Side-chain changes in a nanobody against a DRBM domain-containing protein

The starting design was a 120-residue nanobody (VHH) modelled against a DRBM domain-containing protein from Omphalotaceae, possibly a single domain of it. Structures and effects on binding were all computed, not measured.

Target: MNPILPSPLISTISLSMDEFVHALNNLAQSRHLTVYYSDTHTGTQHAGVWLSIVYINGVEHGRGTGTSRKDAHAAAAKEALRVLELV

Starting nanobody: EVQLVESGGGLVQPGGSLRLSCTTSTSLFNLERIGWYRQAPGKQRELVASIIVESLILYADSMKGRFTISRDNARNTVFLEMNNLTTEDTAVYYCNAKSVSPSLLVYKYWGQGTQVTVSS

Backbone model:
Amino acid sequence: MNPILPSPLISTISLSMDEFVHALNNLAQSRHLTVYYSDTHTGTQHAGVWLSIVYINGVEHGRGTGTSRKDAHAAAAKEALRVLELV
Amino acid sequence: EVQLVESGGGLVQPGGSLRLSCTTSTSLFNLERIGWYRQAPGKQRELVASIIVESLILYADSMKGRFTISRDNARNTVFLEMNNLTTEDTAVYYCNAKSVSPSLLVYKYWGQGTQVTVSS
Repeated sequence: MNPILPSPLISTISLSMDEFVHALNNLAQSRHLTVYYSDTHTGTQHAGVWLSIVYINGVEHGRGTGTSRKDAHAAAAKEALRVLELV
Repeated sequence: EVQLVESGGGLVQPGGSLRLSCTTSTSLFNLERIGWYRQAPGKQRELVASIIVESLILYADSMKGRFTISRDNARNTVFLEMNNLTTEDTAVYYCNAKSVSPSLLVYKYWGQGTQVTVSS
């Protein structure tokens, strides 16, 4: 008889993907930065992949992929925040 | 030149609580990331909690549910409320901040640290 106690299911810092886009927008507003996303879709309409590249003041700061434009935006925003050492 | 001043450390019994404060010499709105790190003897400095761009909150997994970070913008102060402390929480706690200039340069600031000792 060995009851296995549940390990603490400590997820890493858990953030919804929407929070990264919002955070980057907040930074851009507070510092008067220009943020622009370049979105590209490849594959069929029903089975393709979105690629998003985010530019801050014209300089690429991140890119991400996803099955939706929204998910690709969030991945790109997250990478931009990592490049700026905020995440 | 941003200065960060910690306070609120001290000796506490296991199961106890402490509230740390970090007062900044600039508006908190000028600090895109502000939060807390800690370093126990013989261990690497580790993240405890941070607030990013006023809203995004990160906690280290081991502090989740026990520690709460918050900020008082009017007083340029960030707090760390620590509950249900154990001896493993004994460390020097440092306030840390980062600012991002309009030219995208990142500046980093550290406080001097405040000692938290959890001992029965």

Residues are numbered sequentially along each chain, without an antibody numbering scheme. CDR1 lay against target Leu27, Arg31 and Leu86. CDR2 covered a helical face from target Glu19 to Leu27, while CDR3 reached target Leu33, Ile56, Leu84 and Glu85. Each trial altered the best design so far, called the template.

Trial 1. Ser55His/Lys108Tyr changed a CDR2 serine that grazed target His22 and Asn26, and a CDR3 lysine that formed a salt bridge with target Glu85. The variant ranked level with the template and was not kept. His55 remained peripheral, while Tyr108 hydrogen-bonded to target Glu85, suggesting that a neutral donor could stand in for the charge.

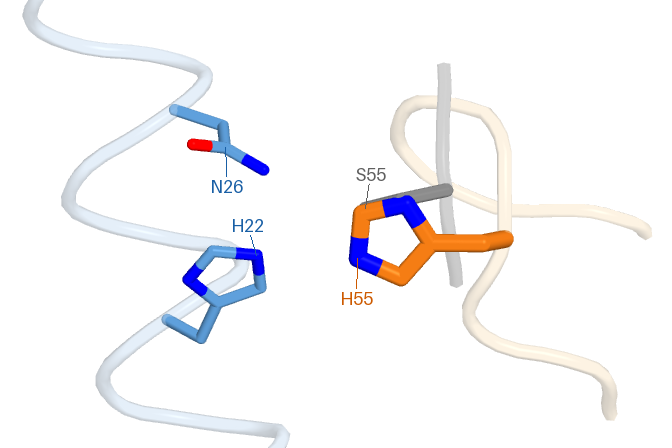
Ser55His beside target His22 and Asn26, with the old side chain gray, the new one orange and target residues blue. These views use one predicted model apiece and draw its polar contacts as dashes; the text follows the consensus of the predictions, so the two can differ.

Trial 2. Asn30Ser/Ile52Trp/Leu56Ile altered CDR1 and CDR2. Asn30 made a backbone hydrogen bond to target Arg31, Ile52 packed against target Leu86 and Val87, and Leu56 covered target Leu15, Glu19 and Phe20. The combination ranked far lower and yielded no reliable pose. Tryptophan may have been too large for position 52, although it was not tested alone.

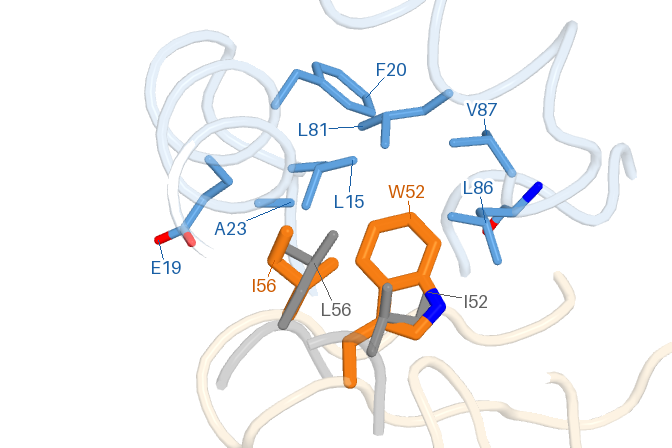
Leu56Ile and Ile52Trp near target Leu15, Phe20, Leu86 and Val87.

Trial 3. Leu56Ile/Val100Lys/Leu104Ile combined the same CDR2 change with two in CDR3. Val100 touched target Leu86 and made a backbone hydrogen bond to target Arg31; Leu104 rested on target Leu33, Ile56 and Leu84. Predicted affinity fell sharply, and the binder could not be placed with confidence. A lysine beside a leucine and a like-charged arginine was one plausible cause.

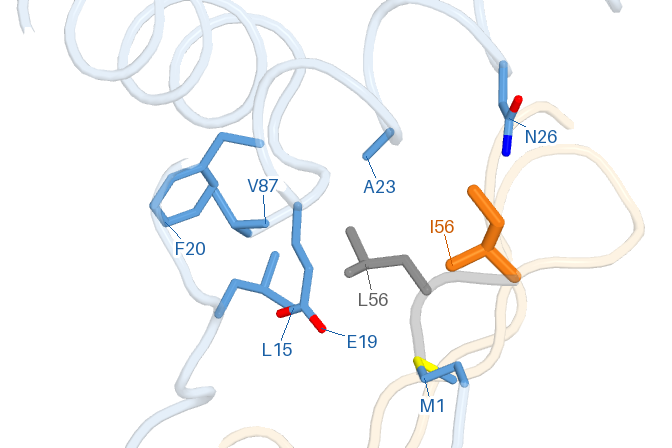
Leu56Ile near target Leu15, Glu19, Phe20 and Ala23.

Trial 4. Leu104Trp enlarged the CDR3 residue on the hydrophobic patch of target Leu33, Ile56 and Leu84. This change was expected to reduce affinity. The pose became uncertain, so crowding by the rigid indole ring could only be inferred.

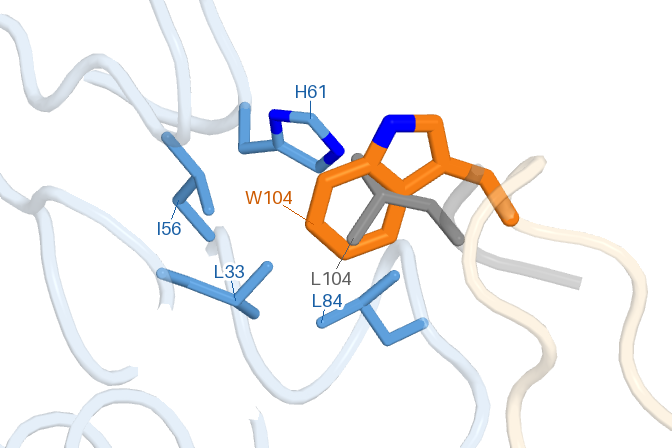
Leu104Trp with target Leu33, Ile56, His61 and Leu84.

Trial 5. Leu56Ile was made alone, moving the branch point of the side chain lying on target Leu15, Glu19 and Phe20. The ranking was essentially unchanged, and leucine was retained. The isoleucine kept target Leu15 and Phe20 and exchanged Glu19 for Ala23. This tolerance suggested that the losses in trials 2 and 3 involved the other changes.

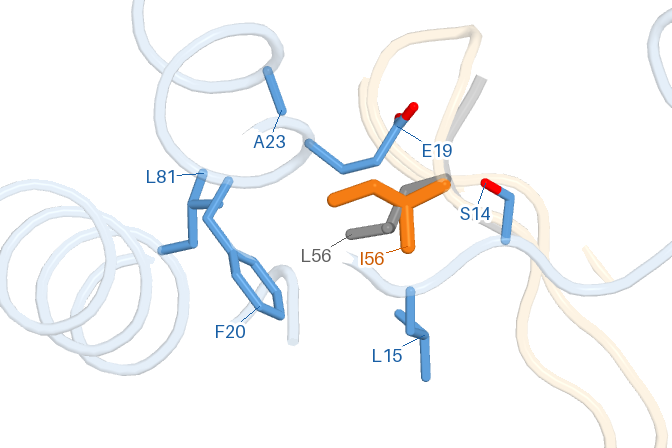
Leu56Ile with target Leu15, Glu19, Phe20 and Ala23, the old binder superimposed on the new pose.

Trial 6. Tyr59Leu replaced a CDR2 residue that only brushed target Ile13. Little effect on affinity was predicted, and the template stood. Leucine made no persistent target contact, implying that the ring had contributed little.

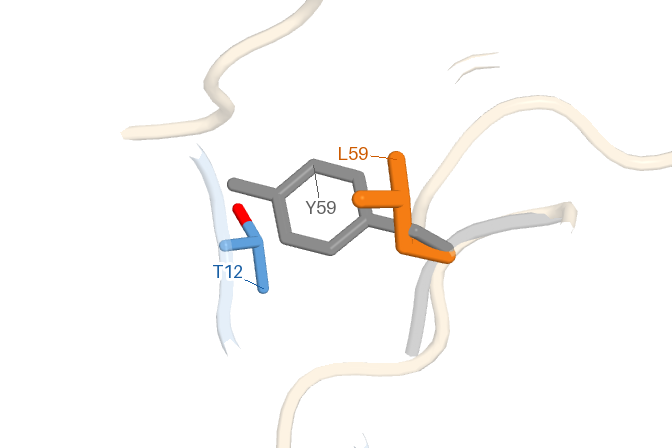
Tyr59Leu near target Thr12, the old binder overlaid on the new pose.

Trial 7. Ile52Arg/Leu104Ile changed two hydrophobic contacts, the first with target Leu86 and Val87, the second with target Leu33, Ile56 and Leu84. The pair ranked far below the template, with no dependable pose. A charge against nonpolar side chains may have been costly, but Leu104Ile, also present in trial 3, could have been responsible as well.

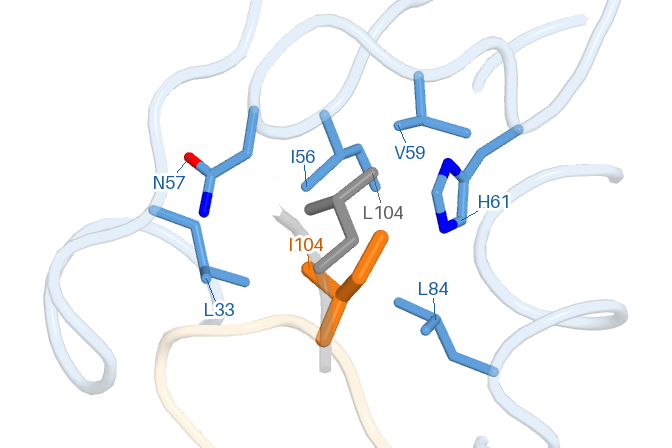
Leu104Ile with target Leu33, Ile56 and Leu84.

Trial 8. Ser101Thr/Pro102Arg altered adjacent CDR3 residues. Ser101 had no lasting contact, and Pro102 lightly touched target Arg31, Leu33 and Asn57. The variant ranked higher and became the template. Arg102 packed against target Arg31 and His32, and binder Lys98 gained packing on target Glu85, while Thr101 made no steady contact. Arginine's longer reach probably helped, though the changes were not separated.

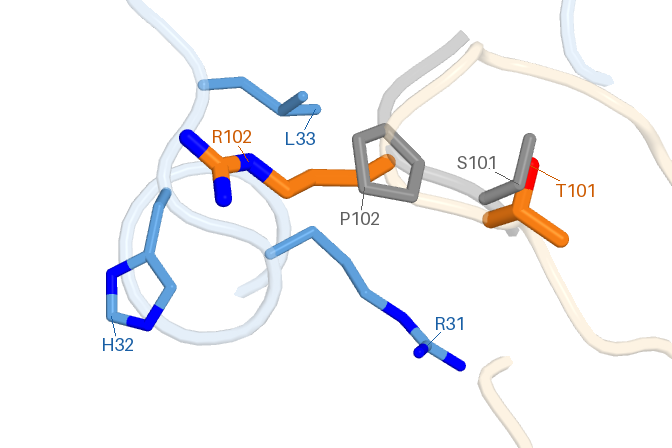
Pro102Arg and Ser101Thr near target Arg31, His32 and Leu33.

Trial 9. Glu32Phe/Leu58Tyr/Val106Tyr put an aromatic residue in each CDR. Glu32 formed a salt bridge with target Arg31 and packed on target Leu27 and Leu86. Leu58 now only skimmed target Leu15 and Val87, as Val106 did target Leu84 and Glu85. The set was expected to reduce affinity greatly, and no credible pose emerged. Removing the acid, adding bulk, or both could have been the cause.

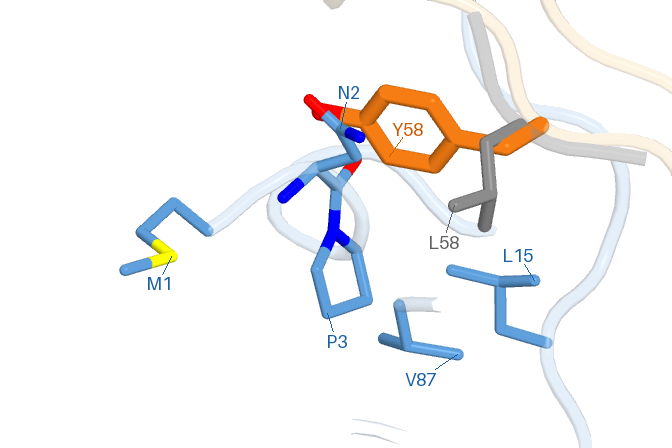
Leu58Tyr near target Leu15 and Val87, the variant placed on the earlier design's pose.

Trial 10. Leu58Met placed a more flexible chain at the CDR2 position bordering target Leu15 and Val87. It ranked about the same and was not adopted. Methionine packed on target Val87 and the pose shifted, apparently without net benefit.

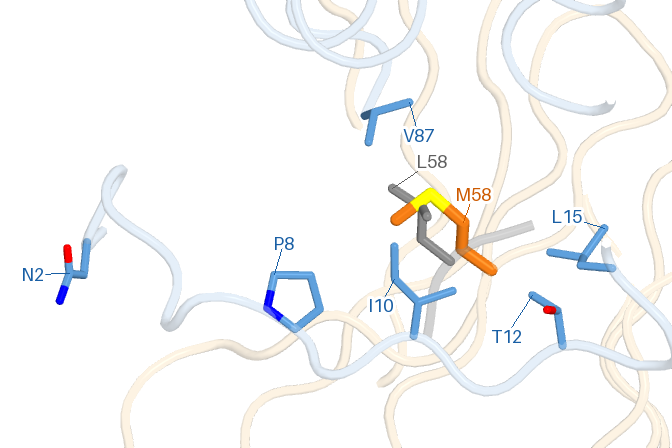
Leu58Met with target Leu15 and Val87.

Trial 11. Val100Trp enlarged the CDR3 residue that touched target Leu86 and bonded through the backbone to target Arg31. A much lower ranking followed. Tryptophan reached target Leu27, Leu84 and Leu86, but its backbone bond was lost and the pose moved. Despite new contacts from binder Phe29, Glu32 and Ser55, Glu32 left target Leu86, and Leu104 left target Ile56 and Leu84. The ring seemed to have displaced its neighbours from their hydrophobic partners.

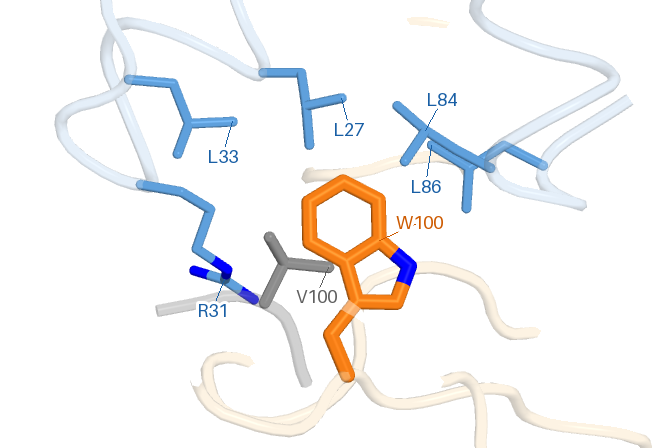
Val100Trp among target Leu27, Arg31, Leu84 and Leu86.

Trial 12. Glu32Asp shortened the CDR1 acid that paired with target Arg31 and lay on target Leu27 and Leu86. The change was expected to enhance affinity and was carried forward. Aspartate preserved all these interactions, and binder Phe29 gained a backbone hydrogen bond to target Arg31. The shorter chain may have drawn the loop closer to the arginine.

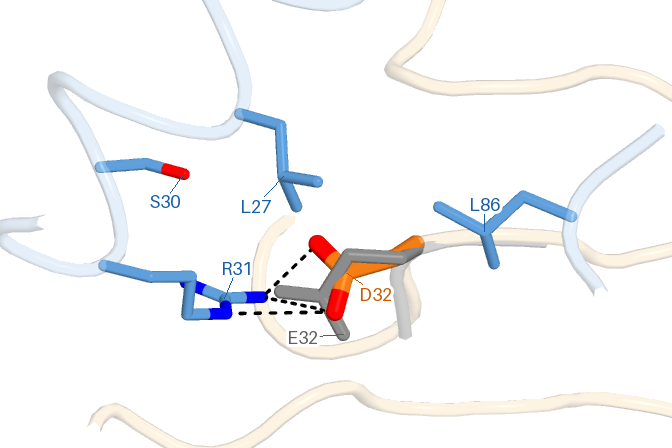
Glu32Asp with target Leu27, Ser30, Arg31 and Leu86.

Trial 13. Asn30Trp changed the CDR1 residue with a backbone hydrogen bond to target Arg31. The variant ranked alongside the template, which was kept. The bond survived, tryptophan packed on the arginine, and binder Phe29 touched target Ser30. The backbone therefore appeared to matter more here than the side chain.

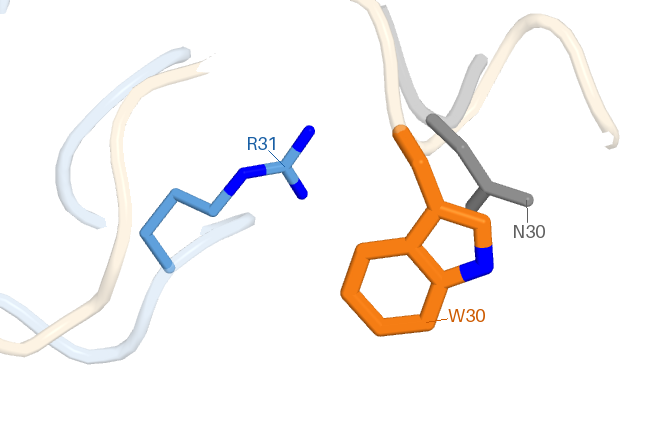
Asn30Trp beside target Arg31.

Trial 14. Val53Leu/Lys98Arg/Thr101Glu spanned CDR2 and CDR3. Val53 sat on target Ala23, Asn26 and Leu27; Lys98 packed on target Glu85 and bonded to its backbone; Thr101 grazed target Leu33. Together the changes ranked lower. Leu53 traded target Asn26 for Leu86, Arg98 kept only the hydrogen bond, and Glu101 found no steady partner. Binder Val106 gained target Leu84, but Phe29, Asp32 and Leu58 lost contacts with target Arg31, Leu27 and Val87, respectively. The longer side chains may have unsettled the fit.

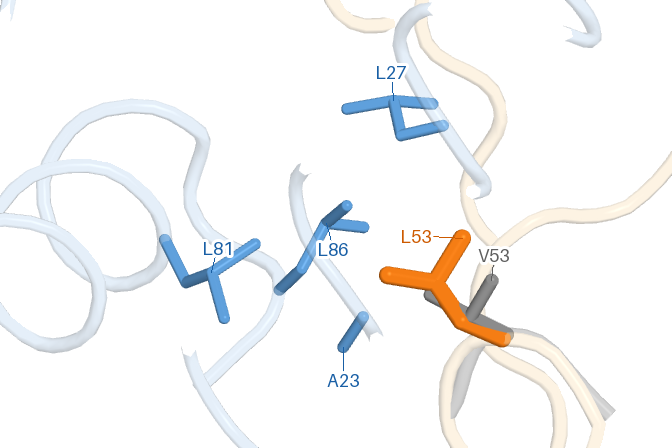
Val53Leu with target Ala23, Leu27 and Leu86, the old binder superimposed on the new pose.

Trial 15. Val53Ala/Leu56Phe/Leu58Phe redistributed bulk in CDR2. In the template, Val53 touched target Ala23, Asn26 and Leu27, Leu56 touched target Phe20, and Leu58 touched target Val87. These changes were expected to reduce affinity. Ala53 retained only target Ala23, Phe56 spread along the helix but left target Phe20, and Phe58 lost steady contact. The broader coverage, and packing of Val106 on target Leu84, apparently did not repay these losses.

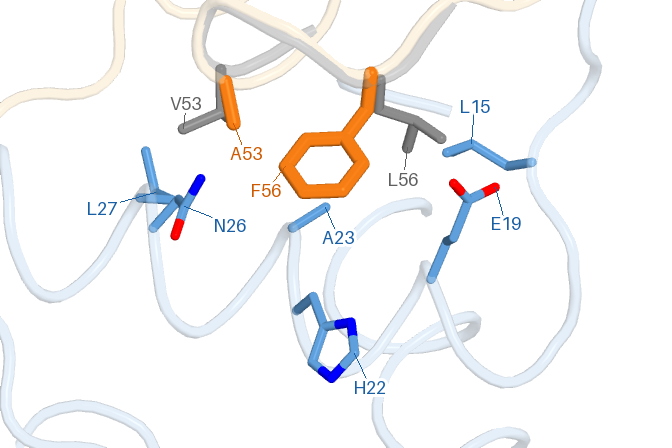
Leu56Phe and Val53Ala near target Glu19, His22, Ala23, Asn26 and Leu27, the old binder overlaid on the new pose.

Trial 16. Arg33Phe/Ile52Val/Tyr59Ile altered CDR1 and CDR2. Arg33 packed on target Leu86 and hydrogen-bonded to its backbone, Ile52 touched target Leu86 and Val87, and Tyr59 had no stable contact. This variant ranked higher and replaced the template. Phe33 and Val52 both packed on target Leu86, but the hydrogen bond and the contact from position 52 to Val87 were gone, and Ile59 stayed clear. The contacts alone did not explain the gain; a less polar setting for the leucine may have helped.

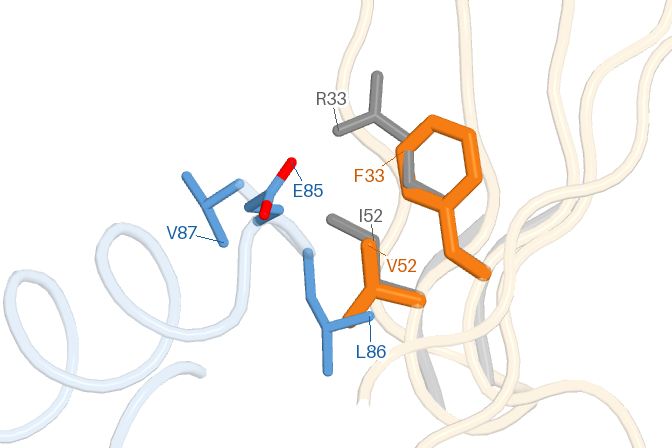
Arg33Phe and Ile52Val near target Glu85, Leu86 and Val87.

The best design carried Glu32Asp/Arg33Phe/Ile52Val/Tyr59Ile/Ser101Thr/Pro102Arg. It ranked far higher than the starting nanobody, and its interface was predicted with confidence.

Final nanobody: EVQLVESGGGLVQPGGSLRLSCTTSTSLFNLDFIGWYRQAPGKQRELVASIVVESLILIADSMKGRFTISRDNARNTVFLEMNNLTTEDTAVYYCNAKSVTRSLLVYKYWGQGTQVTVSS

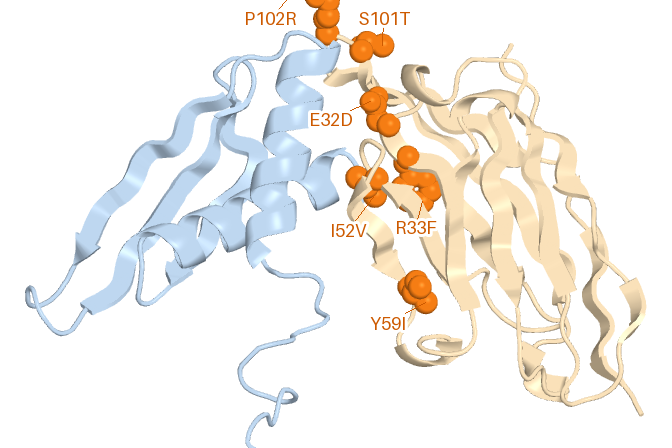
The final complex, with the target pale blue, the binder pale orange and side chains differing from the start as orange spheres.

The predictions favored a binder organized around target Arg31 and Leu86. The arginine was best met by a short acid at binder position 32 and backbone hydrogen bonds from positions 29, 30 and 100. The leucine was surrounded by Asp32 and the nonpolar Phe33, Val52 and Val100. Modest aliphatic side chains suited the other hydrophobic surfaces: Val53 on target Ala23 and Leu27, leucine or isoleucine at 56 on target Phe20, and Leu104 on target Leu33 and Ile56. At the edges, Lys98 and Lys108 engaged target Glu85, and Arg102 reached target His32 and Asn57. Binder positions 30, 55, 58, 59 and 108 tolerated some variation.

The predictions most clearly disfavored tryptophan at binder positions 100 and 104. Combined changes also cautioned, less conclusively, against tryptophan or arginine at 52, lysine at 100, isoleucine at 104, resizing Val53 and removing the acid at 32.